Mutating a minibinder against TsaE

The binder covers a patch of loops and helices on TsaE, a tRNA threonylcarbamoyladenosine biosynthesis protein from Planctomycetota. This surface offers proline and tyrosine rings, accessible backbone and a cluster of acidic side chains. All structures and outcomes here are computed, and none rests on a measurement.

Target sequence: MGNESLEITSRSVEQTIELGRKLGQALQGGEIIALVGQLGTGKTHLIKGLAMGLGINSSEAVTSPTFTLSNEYQGRLPLCHIDAYRLDHAKQLEALGFDEMCTPPTIVVVEWADRVQTLIEPYHPIWIYLEHRGLDERQIRMENLSPEAKKHLT

Starting binder, 91 residues: SETRRKKKRLIRLIKRVLRYIERGKITDYWLYRSLIPLIVMLKELEEIDPESFRPLYRLVADVKERFESGEADQSTVYRVLAAVKRSLEKI

Folding the sequences together gives this model.
Amino acid sequence: MGNESLEITSRSVEQTIELGRKLGQALQGGEIIALVGQLGTGKTHLIKGLAMGLGINSSEAVTSPTFTLSNEYQGRLPLCHIDAYRLDHAKQLEALGFDEMCTPPTIVVVEWADRVQTLIEPYHPIWIYLEHRGLDERQIRMENLSPEAKKHLT
Amino acid sequence: SETRRKKKRLIRLIKRVLRYIERGKITDYWLYRSLIPLIVMLKELEEIDPESFRPLYRLVADVKERFESGEADQSTVYRVLAAVKRSLEKI
């Protein structure tokens, strides 16, 4: 049910946001989205698009909650945005109640997810890898998509 | 204790999933996703107290596999989860 892969080249911030919007439109509830990429690869832009696809008011700034760990938003599904940048160990996120954050139908988005991989991997997250490919180009690779989400994105 | 706190949370999550199935508003994909945190929590409990929790872990893991393959439907998942909840309440 969730083992499809997709690789896309984005050539602008706008394309990265639109990719996020399409993904957000395809979410059914309870998905965990794990973002991996260096600073400036478009993780926050992808999340902004994802929030738009969930119907979250785009006039509100969606910013990485680096110091607060998480922010919550309400669209057609609840969204919990977690930034693991400052975490050294997956057990830190576990101790903060990650299992409670993952209560369906909440969509959970984790930035810097490789830092907490051992905790979140058993939850079968959708992994999204973002890499620089030039000035405005980004290579975006997604794993563990549902067939329906992959069809929607293509 | 930590075990009892995790058990109470697991029971609450199972009750929530059962309620959603009863309402008939869920997709198969949503139910599949909802089983994953239950299995994670049961695996953690099994590691602490295998005698009490291994049979329950196996029941939920088995029904998830059968649901994913199409051998089980939402009503089968409901019956298994209800039985697991009753067993958890006795521990």
């Amino acid at each position: 049910m969730g083992n499809e892969s997709l690789e896309i080249t984005s050539r602008s911030v706008e394309q990265t946001i639109e990719l996020g919007r399409k993904l957000g439109q395809a979410l059914q509830g309870g998905e965990i989205i794990a973002l991996v990429g260096q600073l400036g690869t478009g993780k926050t832009h992808l999340i902004k698009g994802l929030a738009m696809g969930l119907g979250i008011n785009s006039s509100e700034a969606v910013t990485s909650p680096t110091f607060t760990l998480s922010n919550e938003y309400q669209g057609r599904l609840p969204l919990c945005h977690i930034d693991a940048y400052r975490l050294d160990h997956a057990k830190q996120l576990e101790a903060l109640g990650f299992d409670e954050m993952c209560t369906p139908p909440t969509i959970v988005v984790v930035e810097w997810a490789d830092r907490v991989q051992t905790l979140i991997e058993p939850y079968h997250p959708i992994w999204i890898y973002l890499e620089h490919r030039g000035l405005d180009e980004r290579q975006i690779r997604m794993e563990n998509l549902s067939p329906e989400a992959k069809k929607h994105l293509t | 204790s930590e075990t009892r706190r995790k058990k109470k949370r697991l029971i609450r999550l199972i009750k929530r999933v059962l309620r959603y199935i009863e309402r008939g508003k869920i997709t198969d994909y949503w139910l599949y996703r909802s089983l994953i945190p239950l299995i994670v929590m049961l695996k953690e409990l099994e590691e602490i107290d295998p005698e009490s929790f291994r049979p329950l872990y196996r029941l939920v893991a088995d029904v998830k596999e059968r649901f994913e393959s199409g051998e089980a439907d939402q009503s089968t998942v409901y019956r298994v989860l209800a039985a697991v909840k009753r067993s958890l309440e006795k521990i």

At the start, the binder's first helix meets target Asp99, Glu100, Thr103 and Pro104. Its second helix runs from target Met1 and Gln28, across Tyr123, toward Glu94. Each mutant is made from the best design so far and compared with it.

1. With valine in place of binder Ile36, predicted engagement with the target fades sharply. Ile36, on the second helix, rests against target Tyr123. Valine is one carbon shorter and may reach that ring poorly, but the mutant yields no reliable bound structure in which to check this. Ile36 stays.

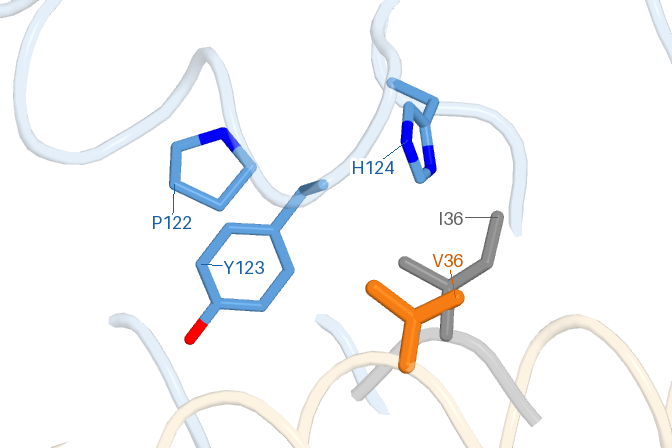
Valine in place of Ile36 near target Pro122, Tyr123 and His124, with the old side chain gray, the new one orange and target residues blue. Here and below, any dashes link polar atoms that lie close in one sampled model; the discussion ignores those that don't recur across predictions.

2. With glutamine in place of Arg16 and arginine in place of Met41, the binder is expected to bind more tightly. Gln16, on the first helix, keeps the hydrogen bond to the backbone of target Pro104 but stops packing against Thr103. On the second helix, Met41 only grazes target Asp99, whereas Arg41 lies against it and hydrogen-bonds to its backbone. Binder Arg9 also gains a salt bridge to target Glu100. This mutant cannot divide the credit, and both mutations are carried forward.

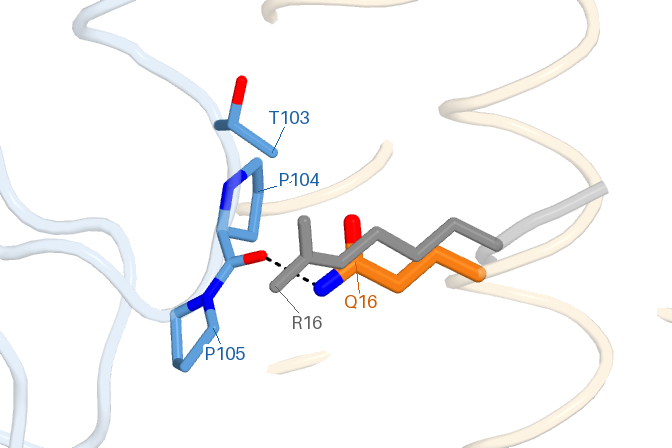
Glutamine in place of Arg16, beside target Thr103, Pro104 and Pro105.

3. Consider phenylalanine in place of binder Val40, which greatly worsens predicted binding. Val40, on the second helix, sits against target Pro122 and Tyr123. An aromatic ring may be too bulky there, though this is only an inference, since the mutant cannot be placed on the target with confidence. Val40 stays.

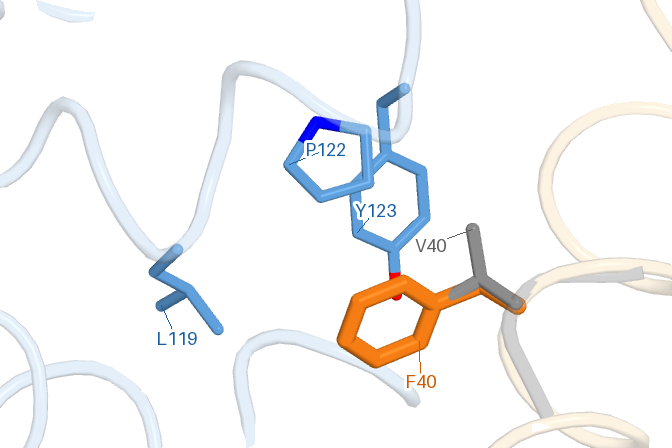
Phenylalanine in place of Val40, laid onto the earlier design's pose, with target Leu119, Pro122 and Tyr123.

4. Valine in place of Pro37, within the binder's second helix, strongly favors binding in the prediction. Proline contacts target Tyr123, while valine reaches both Tyr123 and Pro104. Valine also restores a backbone NH, which may let the helix settle differently. Binder Arg33 gains packing and a backbone hydrogen bond at target Gly30, although binder Thr27, Trp30 and Ser34 lose contacts with target Gln28, Gly29 and Pro104, respectively. Val37 is carried forward.

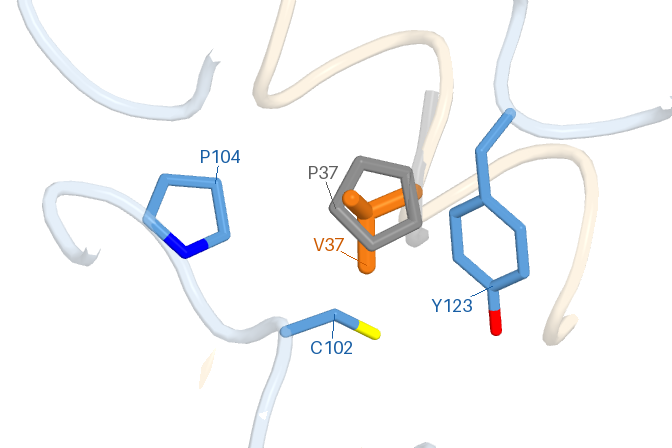
Valine in place of Pro37, with target Cys102, Pro104 and Tyr123.

5. With histidine in place of binder Arg33 and asparagine in place of Ser34, computed affinity turns out much lower. Arg33 hydrogen-bonds from the second helix to the backbone of target Gly30, Tyr123 and His124. His33 keeps only the Gly30 bond, while packing against Gly30 and Glu31, and Asn34 makes fuller contact with target Pro104. Histidine is plausibly too short to link the two target segments, but neither mutation is tested alone. Both are dropped.

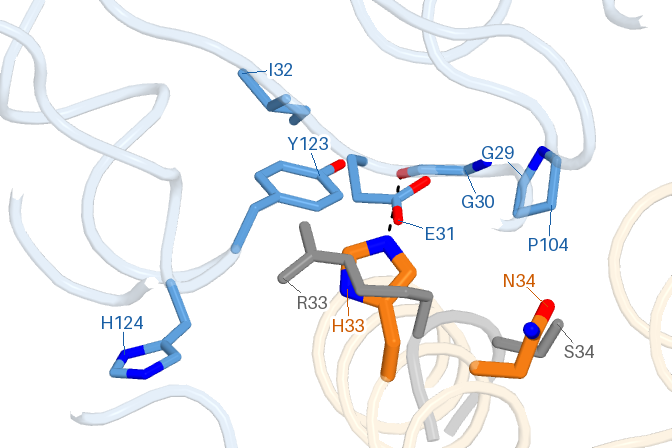
Histidine in place of Arg33 and asparagine in place of Ser34, with target Gly30, Glu31, Pro104, Tyr123 and His124.

6. For binding to the target, lysine in place of binder Glu44 is predicted to be beneficial. Glu44, on the second helix, holds a negative charge close to target Glu94. Lysine forms salt bridges with Glu94 and Asp99, so a likely repulsion becomes an attraction. Binder Arg9 gives up its own bridge to Asp99, and binder Arg41 gains a hydrogen bond to the backbone of target Cys102. Lys44 is carried forward.

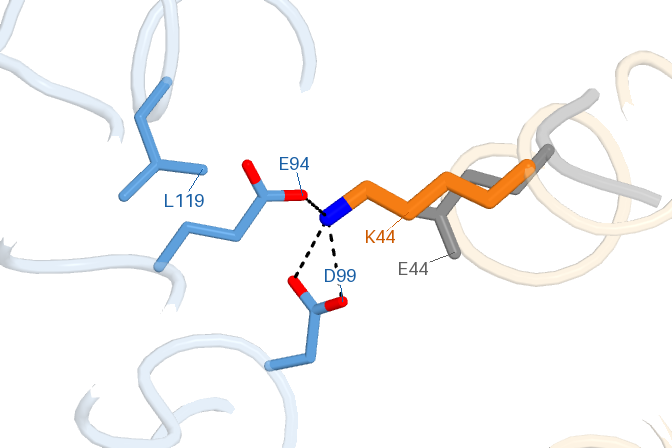
Lysine in place of Glu44, with target Glu94, Asp99 and Leu119.

7. With isoleucine in place of binder Leu13, modelled engagement with the target weakens. Leu13, on the first helix, brushes target Thr103 and Pro104, and isoleucine brushes only Thr103. Binder Arg41 now packs against target Asp99 but loses its hydrogen bonds to Cys102 and Thr103, suggesting that the altered branching acts through a neighboring side chain. Leu13 stays.

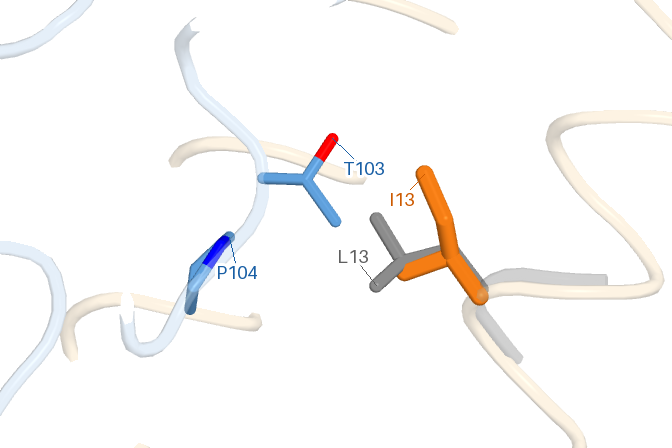
Isoleucine in place of Leu13, beside target Thr103 and Pro104.

8. With phenylalanine in place of Tyr29 and isoleucine in place of Val37, the binder is expected to bind far less tightly. Tyr29, early in the second helix, lies against target Met1, Gln28, Glu31 and Ser146. Lacking the hydroxyl, Phe29 loses Met1 and Ser146, and Phe67 on the binder's third helix also leaves Met1. Ile37 keeps valine's partners. The lost contacts point toward position 29, but crowding at 37 cannot be excluded. Neither mutation is kept.

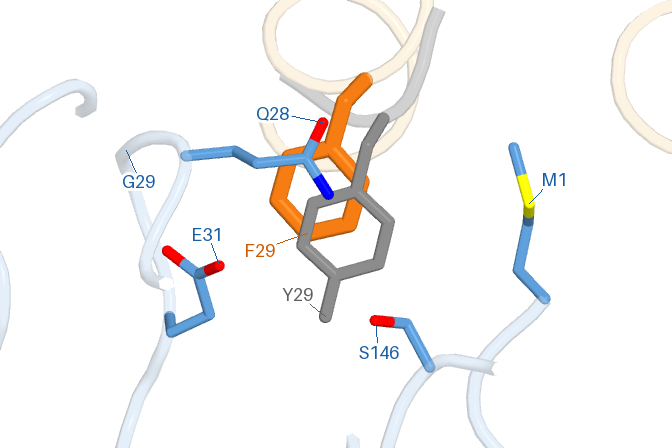
Phenylalanine in place of Tyr29, with target Met1, Gln28, Glu31 and Ser146.

9. Consider isoleucine in place of binder Trp30, which leaves predicted binding about the same. On the second helix, Trp30 contacts target Pro105, and isoleucine touches Gly29 as well. Losses elsewhere, including the contact of binder Tyr29 with target Ser146, may offset that gain. The best design so far keeps Trp30.

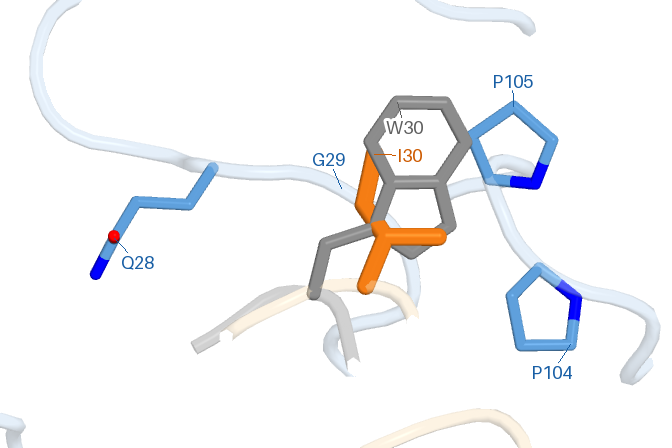
Isoleucine in place of Trp30, with target Gln28, Gly29, Pro104 and Pro105.

10. Lysine in place of Arg9 on the binder's first helix, together with phenylalanine in place of Val40, strongly disfavors modelled binding. Lys9 preserves the salt bridge to target Glu100, and Phe40 still meets target Pro122 and Tyr123. However, binder Arg41 loses its bond to target Cys102, and binder Lys44 its bridge to target Asp99. Phe40 is the likelier cause, given its result alone in mutant 3. Both mutations are dropped.

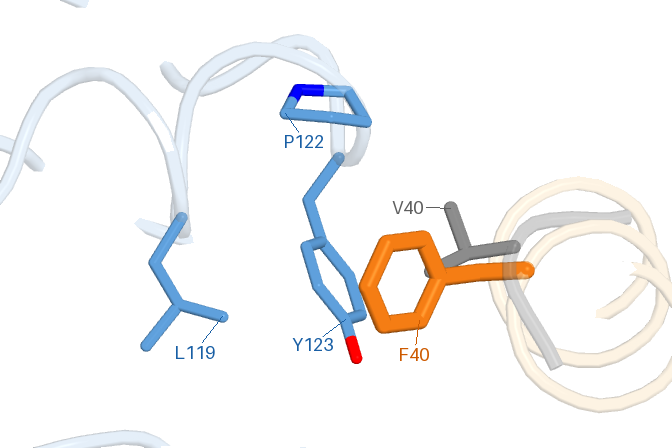
Phenylalanine in place of Val40, with target Leu119, Pro122 and Tyr123.

11. With glycine in place of binder Val37 and tryptophan in place of Arg41, predicted affinity comes out far lower. No dependable bound arrangement emerges, so the new contacts are unknown. Glycine has no side chain to set against target Pro104 and Tyr123, and tryptophan is unlikely to reproduce arginine's hydrogen bonds to target Asp99, Cys102 and Thr103. Either could be responsible, and neither is kept.

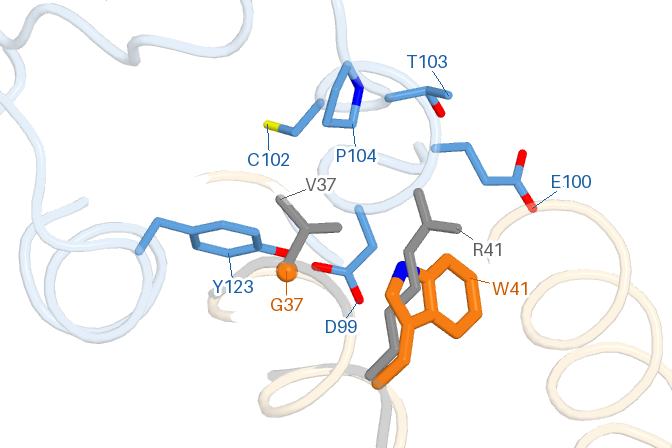
Glycine in place of Val37 and tryptophan in place of Arg41, with target Asp99, Cys102, Thr103, Pro104 and Tyr123.

12. For target binding, tyrosine in place of binder Arg41 is computed to be harmful. Tyrosine lies against target Asp99 and still bonds to its backbone, but the bonds to Cys102 and Thr103 disappear. A lone hydroxyl probably cannot replace arginine's broad guanidinium group. Salt bridges also shift: binder Lys6 replaces Lys44 at target Asp99, and binder Arg9 loses its bridge to target Glu100. Arg41 stays.

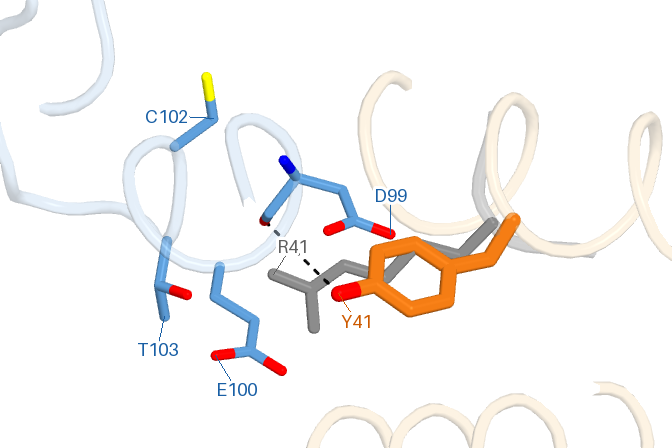
Tyrosine in place of Arg41, with target Asp99, Glu100, Cys102 and Thr103.

13. With lysine in place of binder Arg41, engagement with the target is predicted to fade. Lysine retains the positive charge and the bond to the backbone of target Asp99, yet misses Cys102 and Thr103. Charge alone therefore seems insufficient, and arginine's spread of hydrogen-bond donors appears to matter. The mutation is dropped.

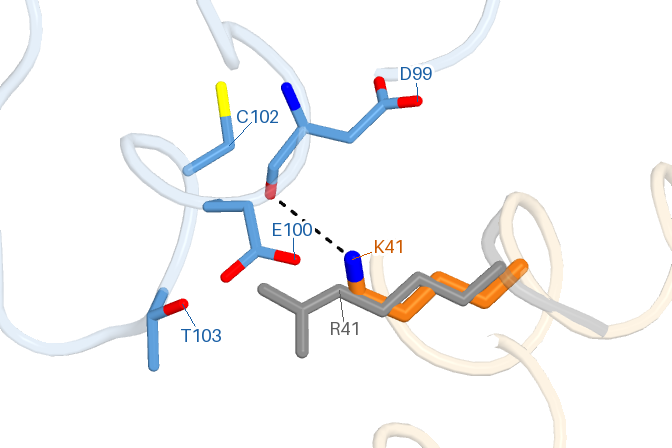
Lysine in place of Arg41, with target Asp99, Glu100, Cys102 and Thr103.

14. With methionine in place of Arg41, the binder is expected to bind less tightly. The original residue makes only glancing contact with target Asp99, and its side chain donates no hydrogen bonds. Binder Arg9 regains its bridge to Asp99, apparently without making up the loss. This reversion isolates position 41 and supports a role for arginine in mutant 2, leaving the value of Gln16 unknown. Arg41 stays.

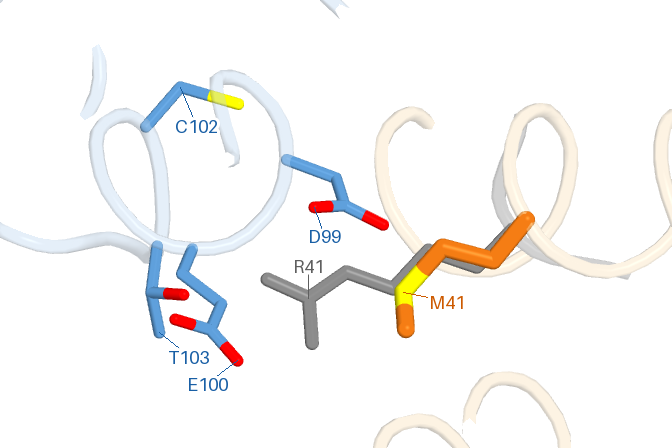
Methionine in place of Arg41, with target Asp99, Glu100, Cys102 and Thr103.

15. Consider phenylalanine in place of binder Trp30, which improves predicted binding. Where tryptophan rests on target Pro105, the smaller ring nestles against Gly29, Pro104 and Pro105, and binder Thr27 gains packing against target Gln28. Aromatic faces pair well with proline rings. Phenylalanine seems to fit this spot better than tryptophan or isoleucine, neither of which packs against Pro104 in this background. Phe30 is carried forward.

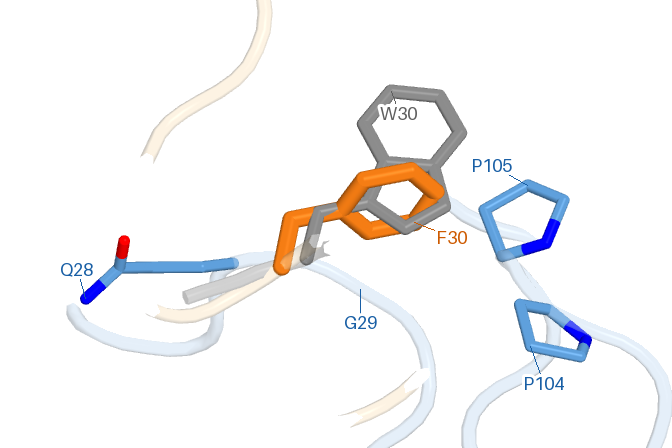
Phenylalanine in place of Trp30, with target Gln28, Gly29, Pro104 and Pro105.

16. Serine in place of Asp28, at the start of the binder's second helix, has a roughly neutral influence on computed binding. Both side chains merely skim target Met1, as fits a position on the rim of the interface. The best design so far keeps Asp28.

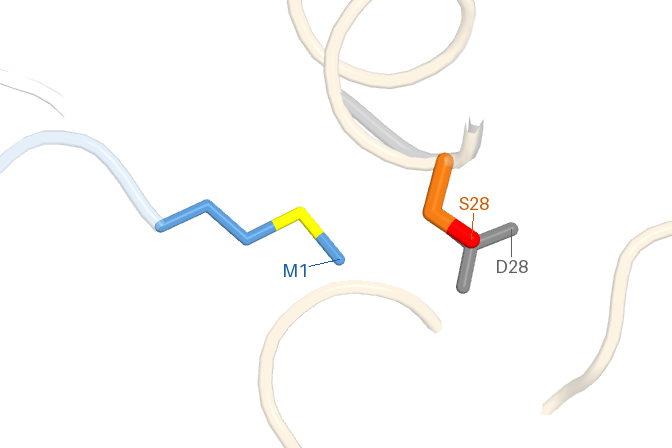
Serine in place of Asp28, beside target Met1.

17. With glutamine in place of binder Phe30 and methionine in place of Arg41, modelled affinity turns out lower. Gln30 bonds to the backbone of target Gln28 and still touches Gly29, but leaves Pro104 and Pro105. Met41 lies against target Asp99 without arginine's hydrogen bonds. Since methionine alone is unfavorable in mutant 14, glutamine's share is uncertain. Both are dropped.

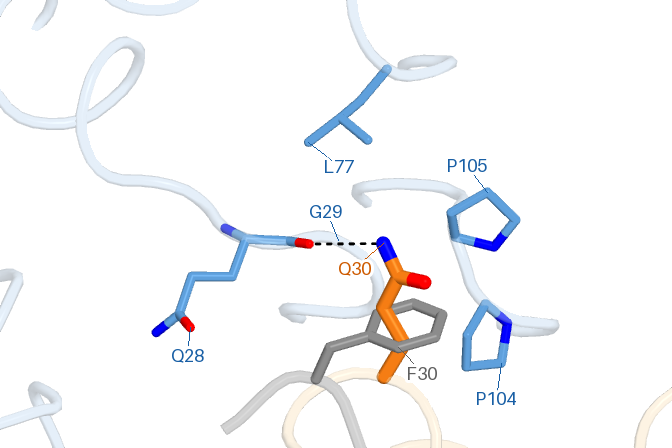
Glutamine in place of Phe30, with target Gln28, Gly29, Pro104 and Pro105.

18. For binding to the target, lysine in place of binder Ile36 is predicted to be harmful. Isoleucine packs against target Tyr123, while lysine contacts His124 instead. Together with the valine result, this suggests that the tyrosine needs a nonpolar partner of sufficient reach. Ile36 stays.

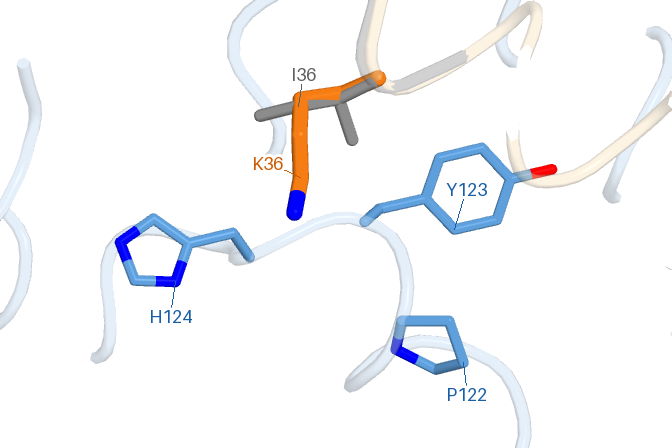
Lysine in place of Ile36, with target Pro122, Tyr123 and His124.

The best design overall is mutant 15, which carries Gln16, Phe30, Val37, Arg41 and Lys44. It is predicted to bind far better than the starting binder, and its interface is modelled with confidence.

Final sequence: SETRRKKKRLIRLIKQVLRYIERGKITDYFLYRSLIVLIVRLKKLEEIDPESFRPLYRLVADVKERFESGEADQSTVYRVLAAVKRSLEKI

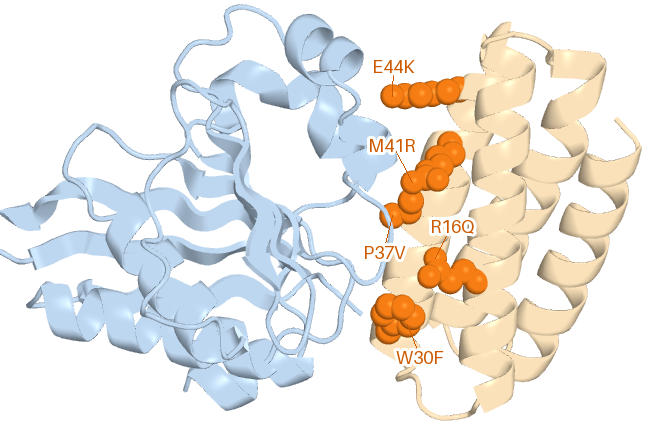
The whole final complex, with the target pale blue, the binder pale orange and side chains that differ from the start as orange spheres.

Against this target, the predictions favor a helix with closely sized nonpolar side chains. Binder Phe30 covers target Gly29, Pro104 and Pro105, while binder Ile36, Val37 and Val40 gather around target Tyr123.

Around that core, they favor hydrogen-bond donors and positive charge: binder Arg41 for target Thr103 and the Asp99 backbone, and binder Lys44 for the acidic Glu94 and Asp99. Binder Arg33, which links target backbone segments, and binder Tyr29, which reaches target Met1 and Ser146, also look worth keeping, though that evidence comes from double mutants.

On the binder, the predictions argue against proline at 37, glutamate at 44, a bulky ring at 40, valine or lysine at 36, and isoleucine at 13. At 41, they favor arginine over lysine, tyrosine and methionine, none of which reproduces its hydrogen bonding.